# Reading the interface between a nanobody and a bacterial nucleotidyltransferase

The target was a putative bacterial nucleotidyltransferase, possibly a single domain of the full protein. Its binding site lay where a helix met the strand near the C-terminus, a hydrophobic patch bordered by charged side chains.

Target sequence: MHGSSWNSVRVTFPSLSLEEVVQRIRDSLPRLAQQLPLQRVVLFGSYARGRFTARSDIDLLVVYHAPPVADAFQRVRRAIPLRALEPHVYSVSEAQAVAAVLERMTRDGIVLFDS

Starting nanobody: QVQLQESGGGLVQAGGSLRLSCAASGRIIFVYKLGWYRQAPGKEREFVATINYAGGTKYADSVKGRFTISRDNAKNTVYLQMNSLKPEDTAVYYCAALTYEFSPSKNKYKRTVYWGQGTQVTVSS

Predicted complex (target, then binder):
């Protein structure tokens, strides 16, 4: 007899709270600063607005002082162990070139670091 | 709400040293920068030093080379080591915390600064 072998149990992961996200990013900042000379780090998007679900990205602006580094994105991902992290990584010169866009993106953001 | 408690002030001879401490408590998760300001009688409060969460520091020109700010993240405490003290350093020293708090009227987190109650430093000649 083949009864349904379907597992009706769904495995879902609870979303991290805003405070849990902030704490994990804060705990990672010293390690990240050793990898990139940070200018600013800003949490924005749905998490900063308090309008997130379990599937929401954690949008994080990272601006660093050095000339563009080819693996800057990967350095941020390695330094901040969050599954849903969506880094937006810019050198200062790159950020200046798109300053109006970044201002709009992060208008209601939460600053986690500035130099 | 963030509470800041300074300690370590006192009377010291010119050329001496003091170490100030500021313990932060309460809702500290959003605190992204801690600092020291000072106010002499009849003067405006002025910047002394700040430290961000990754250890980066800034100093007022009048204290560079003499004062060192540091932090202990495990204790949520910031320190100000003050060396080669001068009578001009006499002031009440205030700890400051730069943070965010939820604003119900704006329905978002907004920047906020909290101050300690201050600790007196007096440098005699």
């Amino acid at each position: 007899m083949h009864g349904s072998s379907w597992n009706s149990v769904r495995v879902t992961f609870p979303s991290l709270s805003l405070e849990e996200v902030v704490q994990r990013i804060r705990d990672s900042l010293p390690r990240l600063a050793q990898q990139l000379p940070l200018q600013r780090v800003v949490l924005f998007g749905s998490y900063a607005r308090g309008r997130f679900t379990a599937r929401s990205d954690i949008d994080l602006l990272v601006v660093y002082h050095a000339p563009p580094v080819a693996d800057a994105f990967q350095r941020v991902r390695r330094a901040i162990p969050l599954r849903a992290l969506e880094p937006h990584v810019y050198s200062v010169s790159e950020a200046q070139a798109v300053a109006a866009v970044l201002e709009r993106m992060t208008r209601d953001g939460i600053v986690l670091f500035d130099s | 709400q963030v509470q800041l408690q300074e300690s370590g002030g006192g009377l010291v001879q010119a050329g001496g040293s003091l170490r100030l401490s500021c313990a932060a408590s309460g809702r500290i998760i959003f605190v992204y920068k801690l600092g020291w300001y000072r106010q002499a009688p009849g003067k405006e409060r002025e910047f002394v030093a700040t430290i961000n969460y990754a250890g980066g520091t800034k100093y007022a020109d009048s204290v560079k080379g003499r004062f060192t700010i540091s932090r202990d993240n495990a204790k949520n405490t910031v320190y100000l080591q003050m060396n080669s003290l001068k009578p001009e350093d006499t002031a009440v020293y205030y700890c400051a915390a730069l943070t965010y708090e939820f604003s119900p009227s704006k329905n978002k987190y907004k920047r906020t600064v909290y101050w300690g109650q201050g600790t007196q430093v007096t440098v005699s000649s």

All structures and binding outcomes here were computed, not measured. Numbering runs sequentially along each chain and follows no antibody scheme.

At the start, the binder's CDR1 lay along target Leu18 to Arg26, CDR2 reached target Phe113, and CDR3 covered target Ile110 and Val111. Each candidate was made from the working design, the best one up to that point.

## 1. Positions 29, 32 and 52

The first candidate had valine in place of Ile29, phenylalanine in place of Tyr32 and tyrosine in place of Asn52. Ile29 had rested on target Glu19, Val22 and Gln23, and Tyr32 on target Val111 and Leu112. Asn52 had met target Phe113 and hydrogen-bonded to the Asp114 backbone.

The predicted effect on binding was strongly unfavorable. The binder could not be placed reliably, and no one mutation could be blamed.

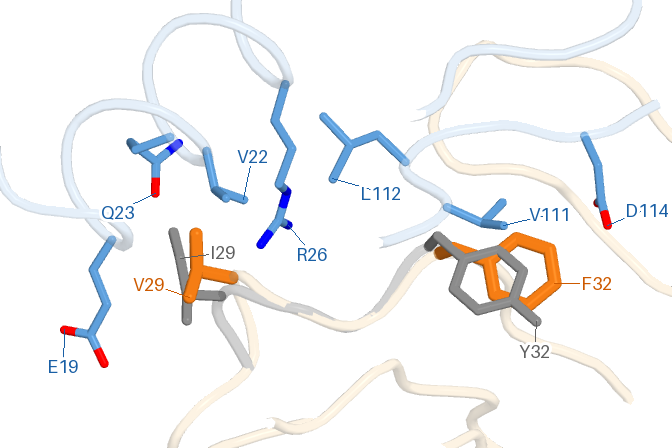
Phenylalanine 32 and valine 29 overlaid on the earlier pose near target Val22 and Leu112, with old side chains gray, new ones orange and target residues blue. Throughout, dashed lines are the polar contacts of just the one model drawn; the text goes by what most predictions agree on, which may be fewer bonds.

## 2. Positions 29, 31 and 52

Valine in place of Ile29 now came with serine in place of Val31 and leucine in place of Asn52. Val31 had only grazed target Arg26. In short, much worse binding was expected. No dependable complex emerged to show which change mattered.

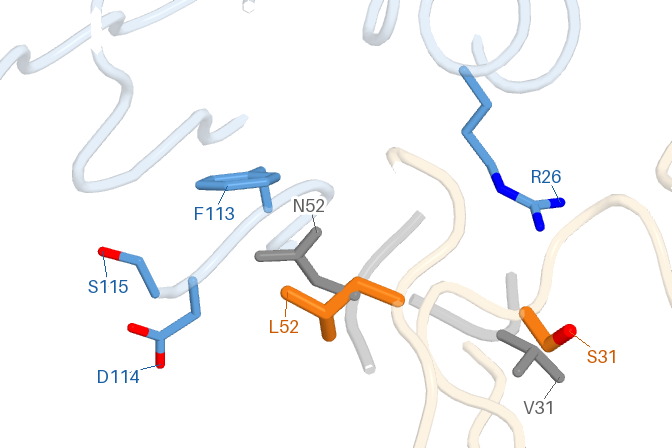
Leucine 52 and serine 31 with target Arg26, Phe113 and Asp114.

## 3. Position 32

Tryptophan went in place of Tyr32, which lay against target Val111 and Leu112. From what the model said, binding was likely unaffected. The indole met the same residues, so its extra area apparently added little, and tyrosine stayed.

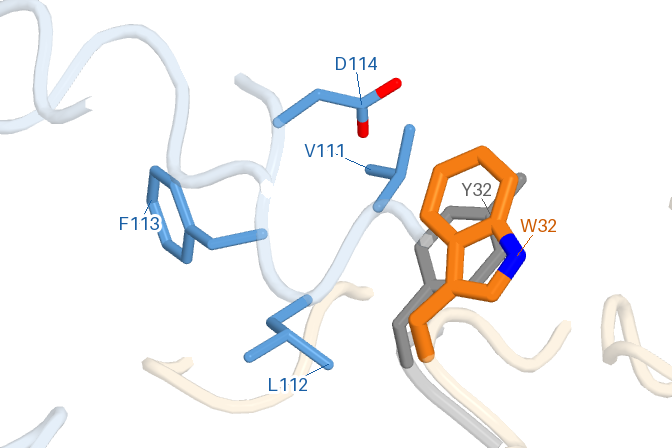
Tryptophan 32 beside target Val111 and Leu112.

## 4. Position 29

This candidate put glutamate in place of Ile29, on the target helix. Per the model, affinity probably fell sharply, and the binder had no clear position. A carboxylate would plausibly be unwelcome between the target's hydrophobic Val22 and acidic Glu19.

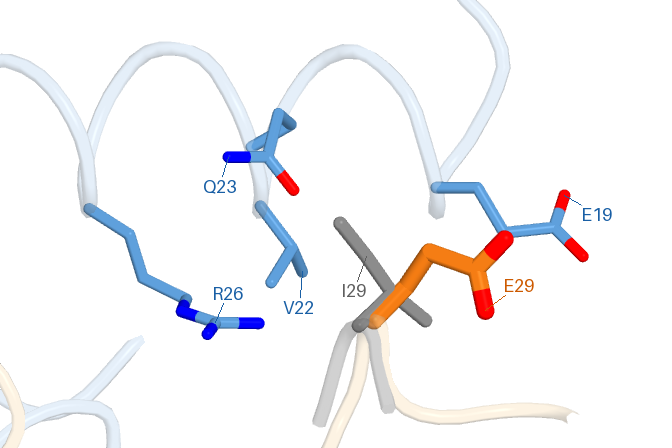
Glutamate 29 with target Glu19, Val22 and Gln23.

## 5. Positions 29, 33 and 52

Valine in place of Ile29 was joined by arginine in place of both Lys33 and Asn52. Lys33 had formed a salt bridge with target Asp114. The computed effect was heavily unfavorable, with no trustworthy docking. Every candidate with valine at 29 had also changed Asn52, so those effects could not be separated.

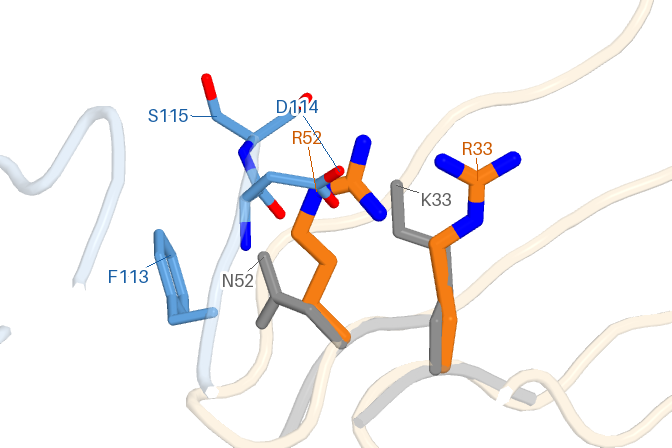
Arginines 52 and 33 overlaid on the earlier pose near target Phe113 and Asp114.

## 6. Position 33

Glutamine in place of Lys33 changed only the partner of target Asp114. The prediction, briefly, was far weaker binding. The complex became uncertain, suggesting that the starting arrangement relied on that charge pair.

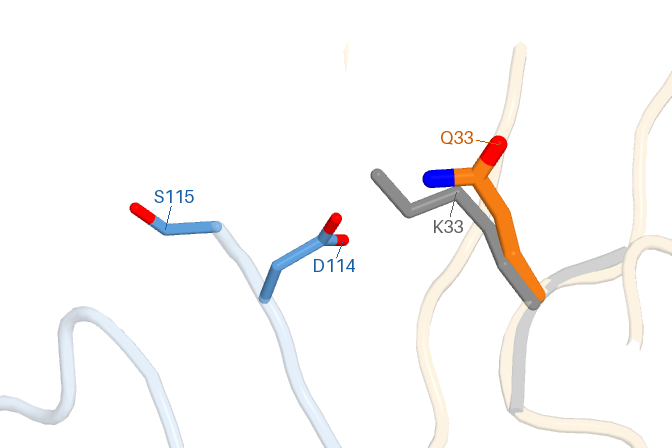
Glutamine 33 overlaid on the earlier pose near target Asp114 and Ser115.

## 7. Positions 29, 109 and 111

Here the binder had leucine in place of Ile29, tryptophan in place of Tyr109 and histidine in place of Arg111. Ile29 had sat on the helix, Tyr109 had covered target Leu18 and Ile110, and Arg111 had just brushed target Val111. Going by the model, the trio likely enhanced binding, and it became the working design.

The leucine and tryptophan kept their predecessors' partners, while the histidine made no lasting contact. Binder Lys33 and Lys58 picked up target Ser115, and binder Phe30 drew away from target Glu19. The fit may have improved overall, but no single mutation could take the credit.

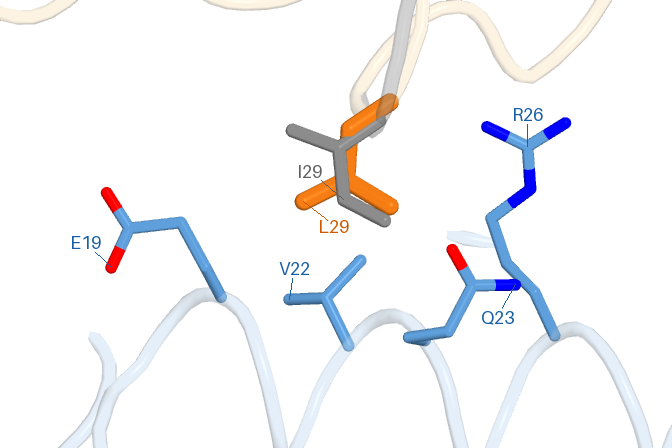
Leucine 29 with target Glu19, Val22, Gln23 and Arg26.

## 8. Position 30

Next came lysine in place of Phe30, whose ring touched target Leu18, Val22 and Ile110. Per the model, this probably boosted affinity, and the lysine was carried forward.

The binder shifted, with Lys30 keeping only target Ile110. Binder Leu29 traded target Gln23 for Leu18, Tyr32 reached target Asp114, and Ala54 met the target's own Leu29. Binder Lys33 lost its salt bridge, which seemed dispensable in this arrangement. Removing the bulky ring may have let the loops settle better.

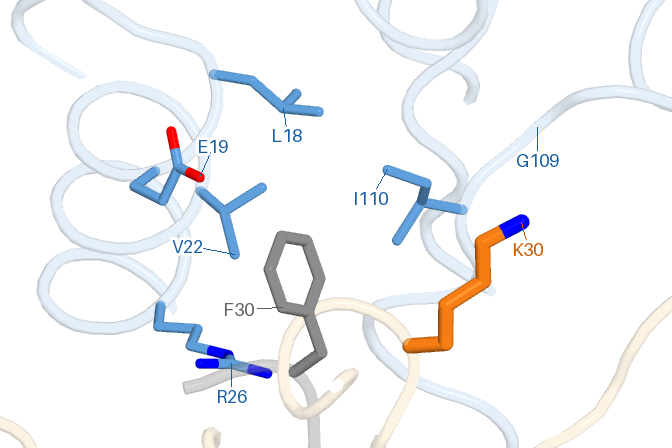
Lysine 30 with target Leu18, Val22 and Ile110.

## 9. Positions 29, 54 and 109

The binder received isoleucine in place of Leu29, proline in place of Ala54 and leucine in place of Trp109. Ala54 had touched target Leu29 and Phe113. Trp109 by now lay against target Glu103, Thr106 and Arg107, hydrogen-bonding to the glutamate.

The modelled effect on binding was very unfavorable, and no convincing complex formed. Leucine could not supply the indole's hydrogen bond, though that was only one possible cost.

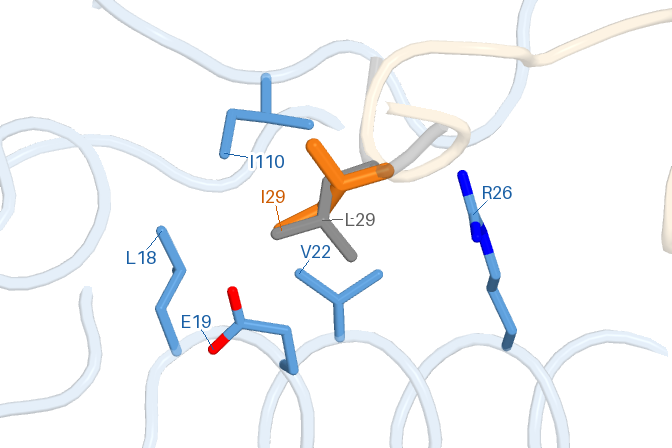
Isoleucine 29 with target Leu18, Glu19 and Val22.

## 10. Position 31

Threonine went in place of Val31, which made a backbone hydrogen bond with target Arg26. Put simply, worse binding was predicted. Threonine kept that bond and added another to the arginine, so the contacts did not explain the loss. Partly burying a hydroxyl may have cost more than the bond returned.

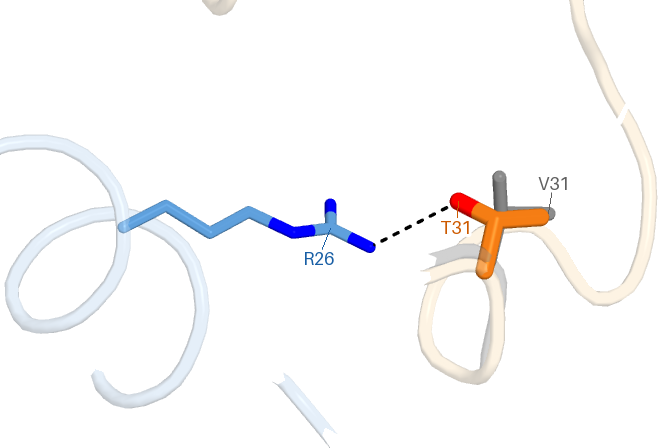
Threonine 31 beside target Arg26.

## 11. Position 29

This candidate had arginine in place of binder Leu29, which lay on target Leu18, Glu19 and Val22. From what the model said, binding likely diminished greatly.

Arginine formed a salt bridge with target Glu19, but binder Lys30 left target Ile110 and binder Asn73 lost its hydrogen bond to target Asp27. The long, charged side chain apparently disturbed more than it contributed.

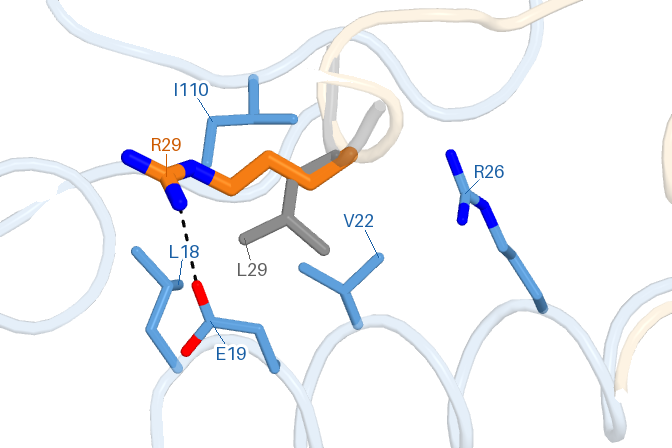
Arginine 29 with target Leu18, Glu19, Val22 and Ile110.

## 12. Position 31

Aspartate was tried in place of Val31, beside target Arg26. Per the model, affinity probably dropped steeply, with no settled binding mode. Together with the threonine result, this suggested a preference for a nonpolar side chain despite the nearby positive charge.

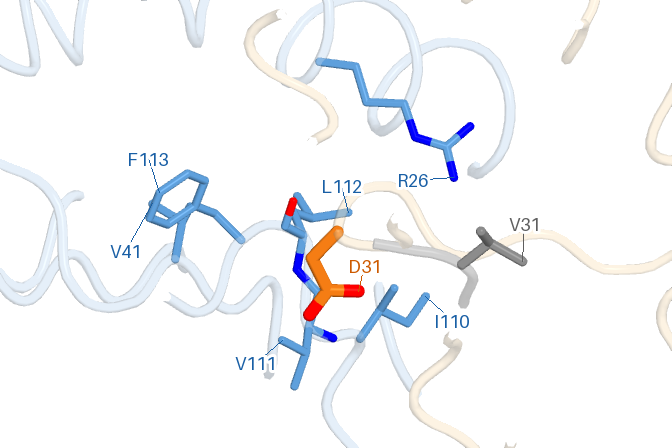
Aspartate 31 overlaid on the earlier pose near target Arg26 and Leu112.

## 13. Position 100

Arginine went in place of Tyr100, which leaned on target Val111. The predicted effect was severely unfavorable, and the binder's placement became unreliable. An aromatic ring probably suited that hydrophobic strand residue better than a flexible cation did.

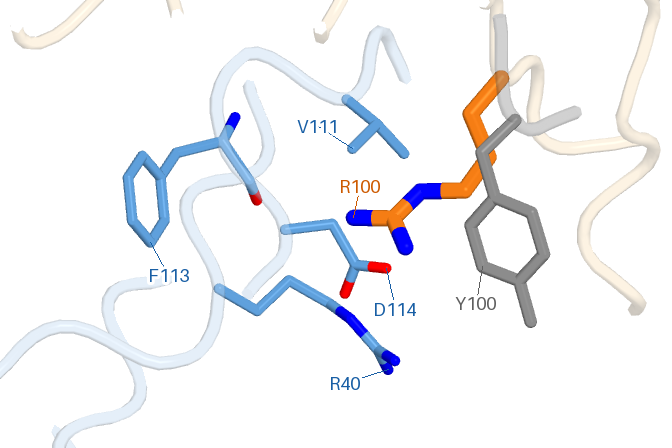
Arginine 100 overlaid on the earlier pose near target Arg40 and Val111.

## 14. Position 102

Tyrosine in place of Phe102 added a hydroxyl to the ring touching target Arg107. The short version from the model was likely no change in binding. The contact persisted, the hydroxyl seemed to add nothing, and phenylalanine stayed.

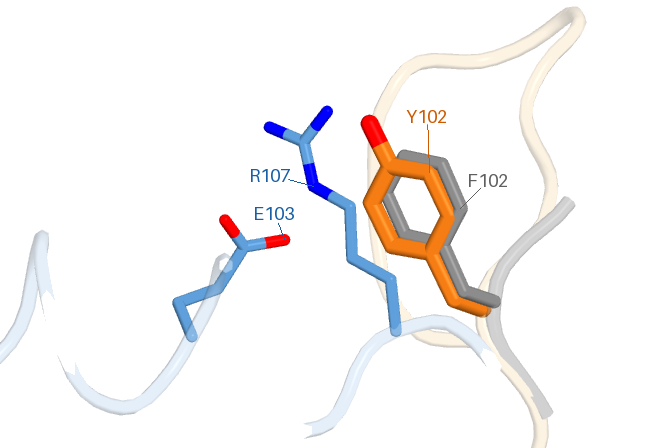
Tyrosine 102 with target Glu103 and Arg107.

## 15. Position 29

Isoleucine in place of binder Leu29, against the helix, was now tested alone. By the model's account, it likely had no effect on binding, so leucine remained. Isoleucine kept the helix contacts and also reached target Ile110. That tolerance pointed toward the other mutations, or the combination, in candidate 9.

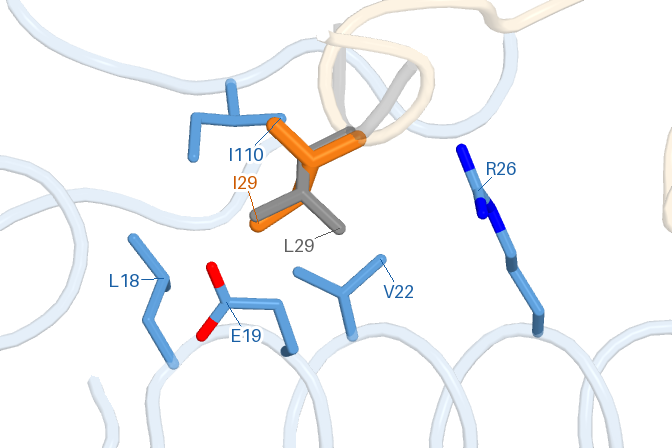
Isoleucine 29 with target Leu18, Val22 and Ile110.

## 16. Positions 30, 52 and 53

This candidate combined glycine in place of Lys30, leucine in place of Asn52 and tryptophan in place of Tyr53. The originals had touched target Ile110, Phe113 and Arg26, respectively. Per the model, affinity probably fell a long way, leaving no interpretable interface. Every replacement of Asn52 had fared badly, but always in company.

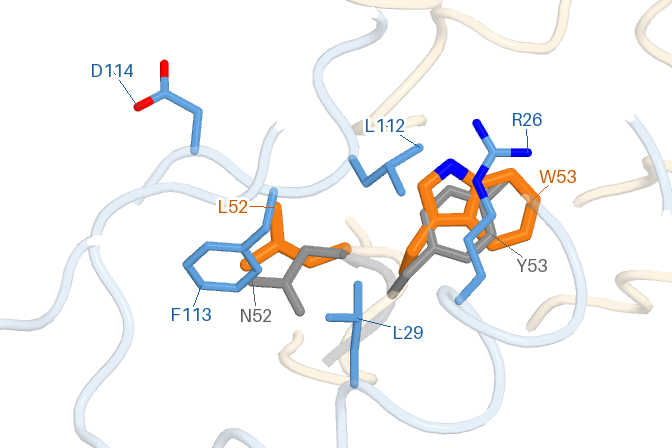
Tryptophan 53 and leucine 52 with target Arg26 and Phe113.

## 17. Positions 53, 102 and 107

The mutations were asparagine in place of Tyr53, isoleucine in place of Phe102 and glutamate in place of Asn107. The two rings had lain against target Arg26 and Arg107, respectively, while Asn107 scarcely reached the latter.

The computed effect on binding was strongly unfavorable, without a credible pose. Losing aromatic contact with the arginines was a plausible cause, though not an isolated one.

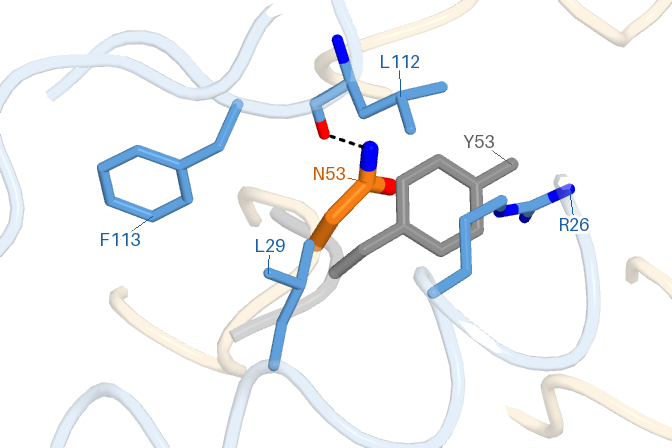
Asparagine 53 with target Arg26, Leu29 and Phe113.

## 18. Position 54

Proline in place of Ala54, against target Leu29 and Phe113, came alone this time. In brief, weaker binding was expected, and alanine stayed. Proline kept both contacts and others appeared, including a hydrogen bond from binder Tyr53 to target Arg26. The contacts therefore gave no explanation, although proline may have strained the loop.

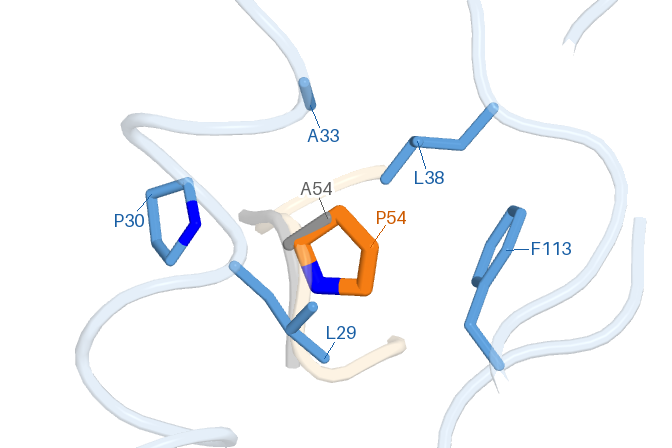
Proline 54 with target Leu29, Pro30 and Phe113.

## The resulting design

The best design was candidate 8, with leucine in place of Ile29, lysine in place of Phe30, tryptophan in place of Tyr109 and histidine in place of Arg111. It was predicted to bind better than the start, and its interface was modelled with moderate confidence.

Final sequence: QVQLQESGGGLVQAGGSLRLSCAASGRILKVYKLGWYRQAPGKEREFVATINYAGGTKYADSVKGRFTISRDNAKNTVYLQMNSLKPEDTAVYYCAALTYEFSPSKNKWKHTVYWGQGTQVTVSS

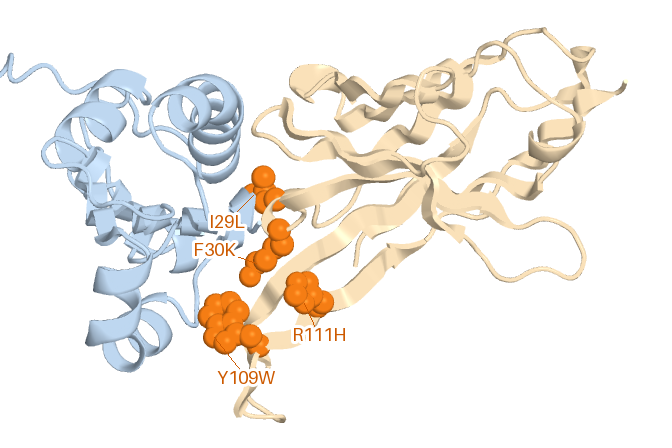
The whole complex, with the target pale blue, the binder pale orange and the mutated side chains as orange spheres.

## What this target wanted

The predictions favored leucine or isoleucine at binder position 29, against target Leu18 and Val22, and valine at 31, within a CDR1 that made backbone hydrogen bonds with target Arg26. They preferred lysine to phenylalanine at 30, and alanine to proline at 54.

Binder aromatics carried much of the remaining interface: Tyr32 and Tyr100 on the strand, Tyr53 and Phe102 against target arginines, and Trp109 by target Glu103. Larger side chains at 32 and 102 brought no predicted gain. Binder Asn52, Tyr53 and Trp109 looked worth keeping, though none was tested alone.

The predictions disfavored charge at 29, polar side chains at 31, arginine at 100 and, in the starting pose, glutamine at 33. An added salt bridge or hydrogen bond was not enough to improve modelled binding where a nonpolar side chain already fitted.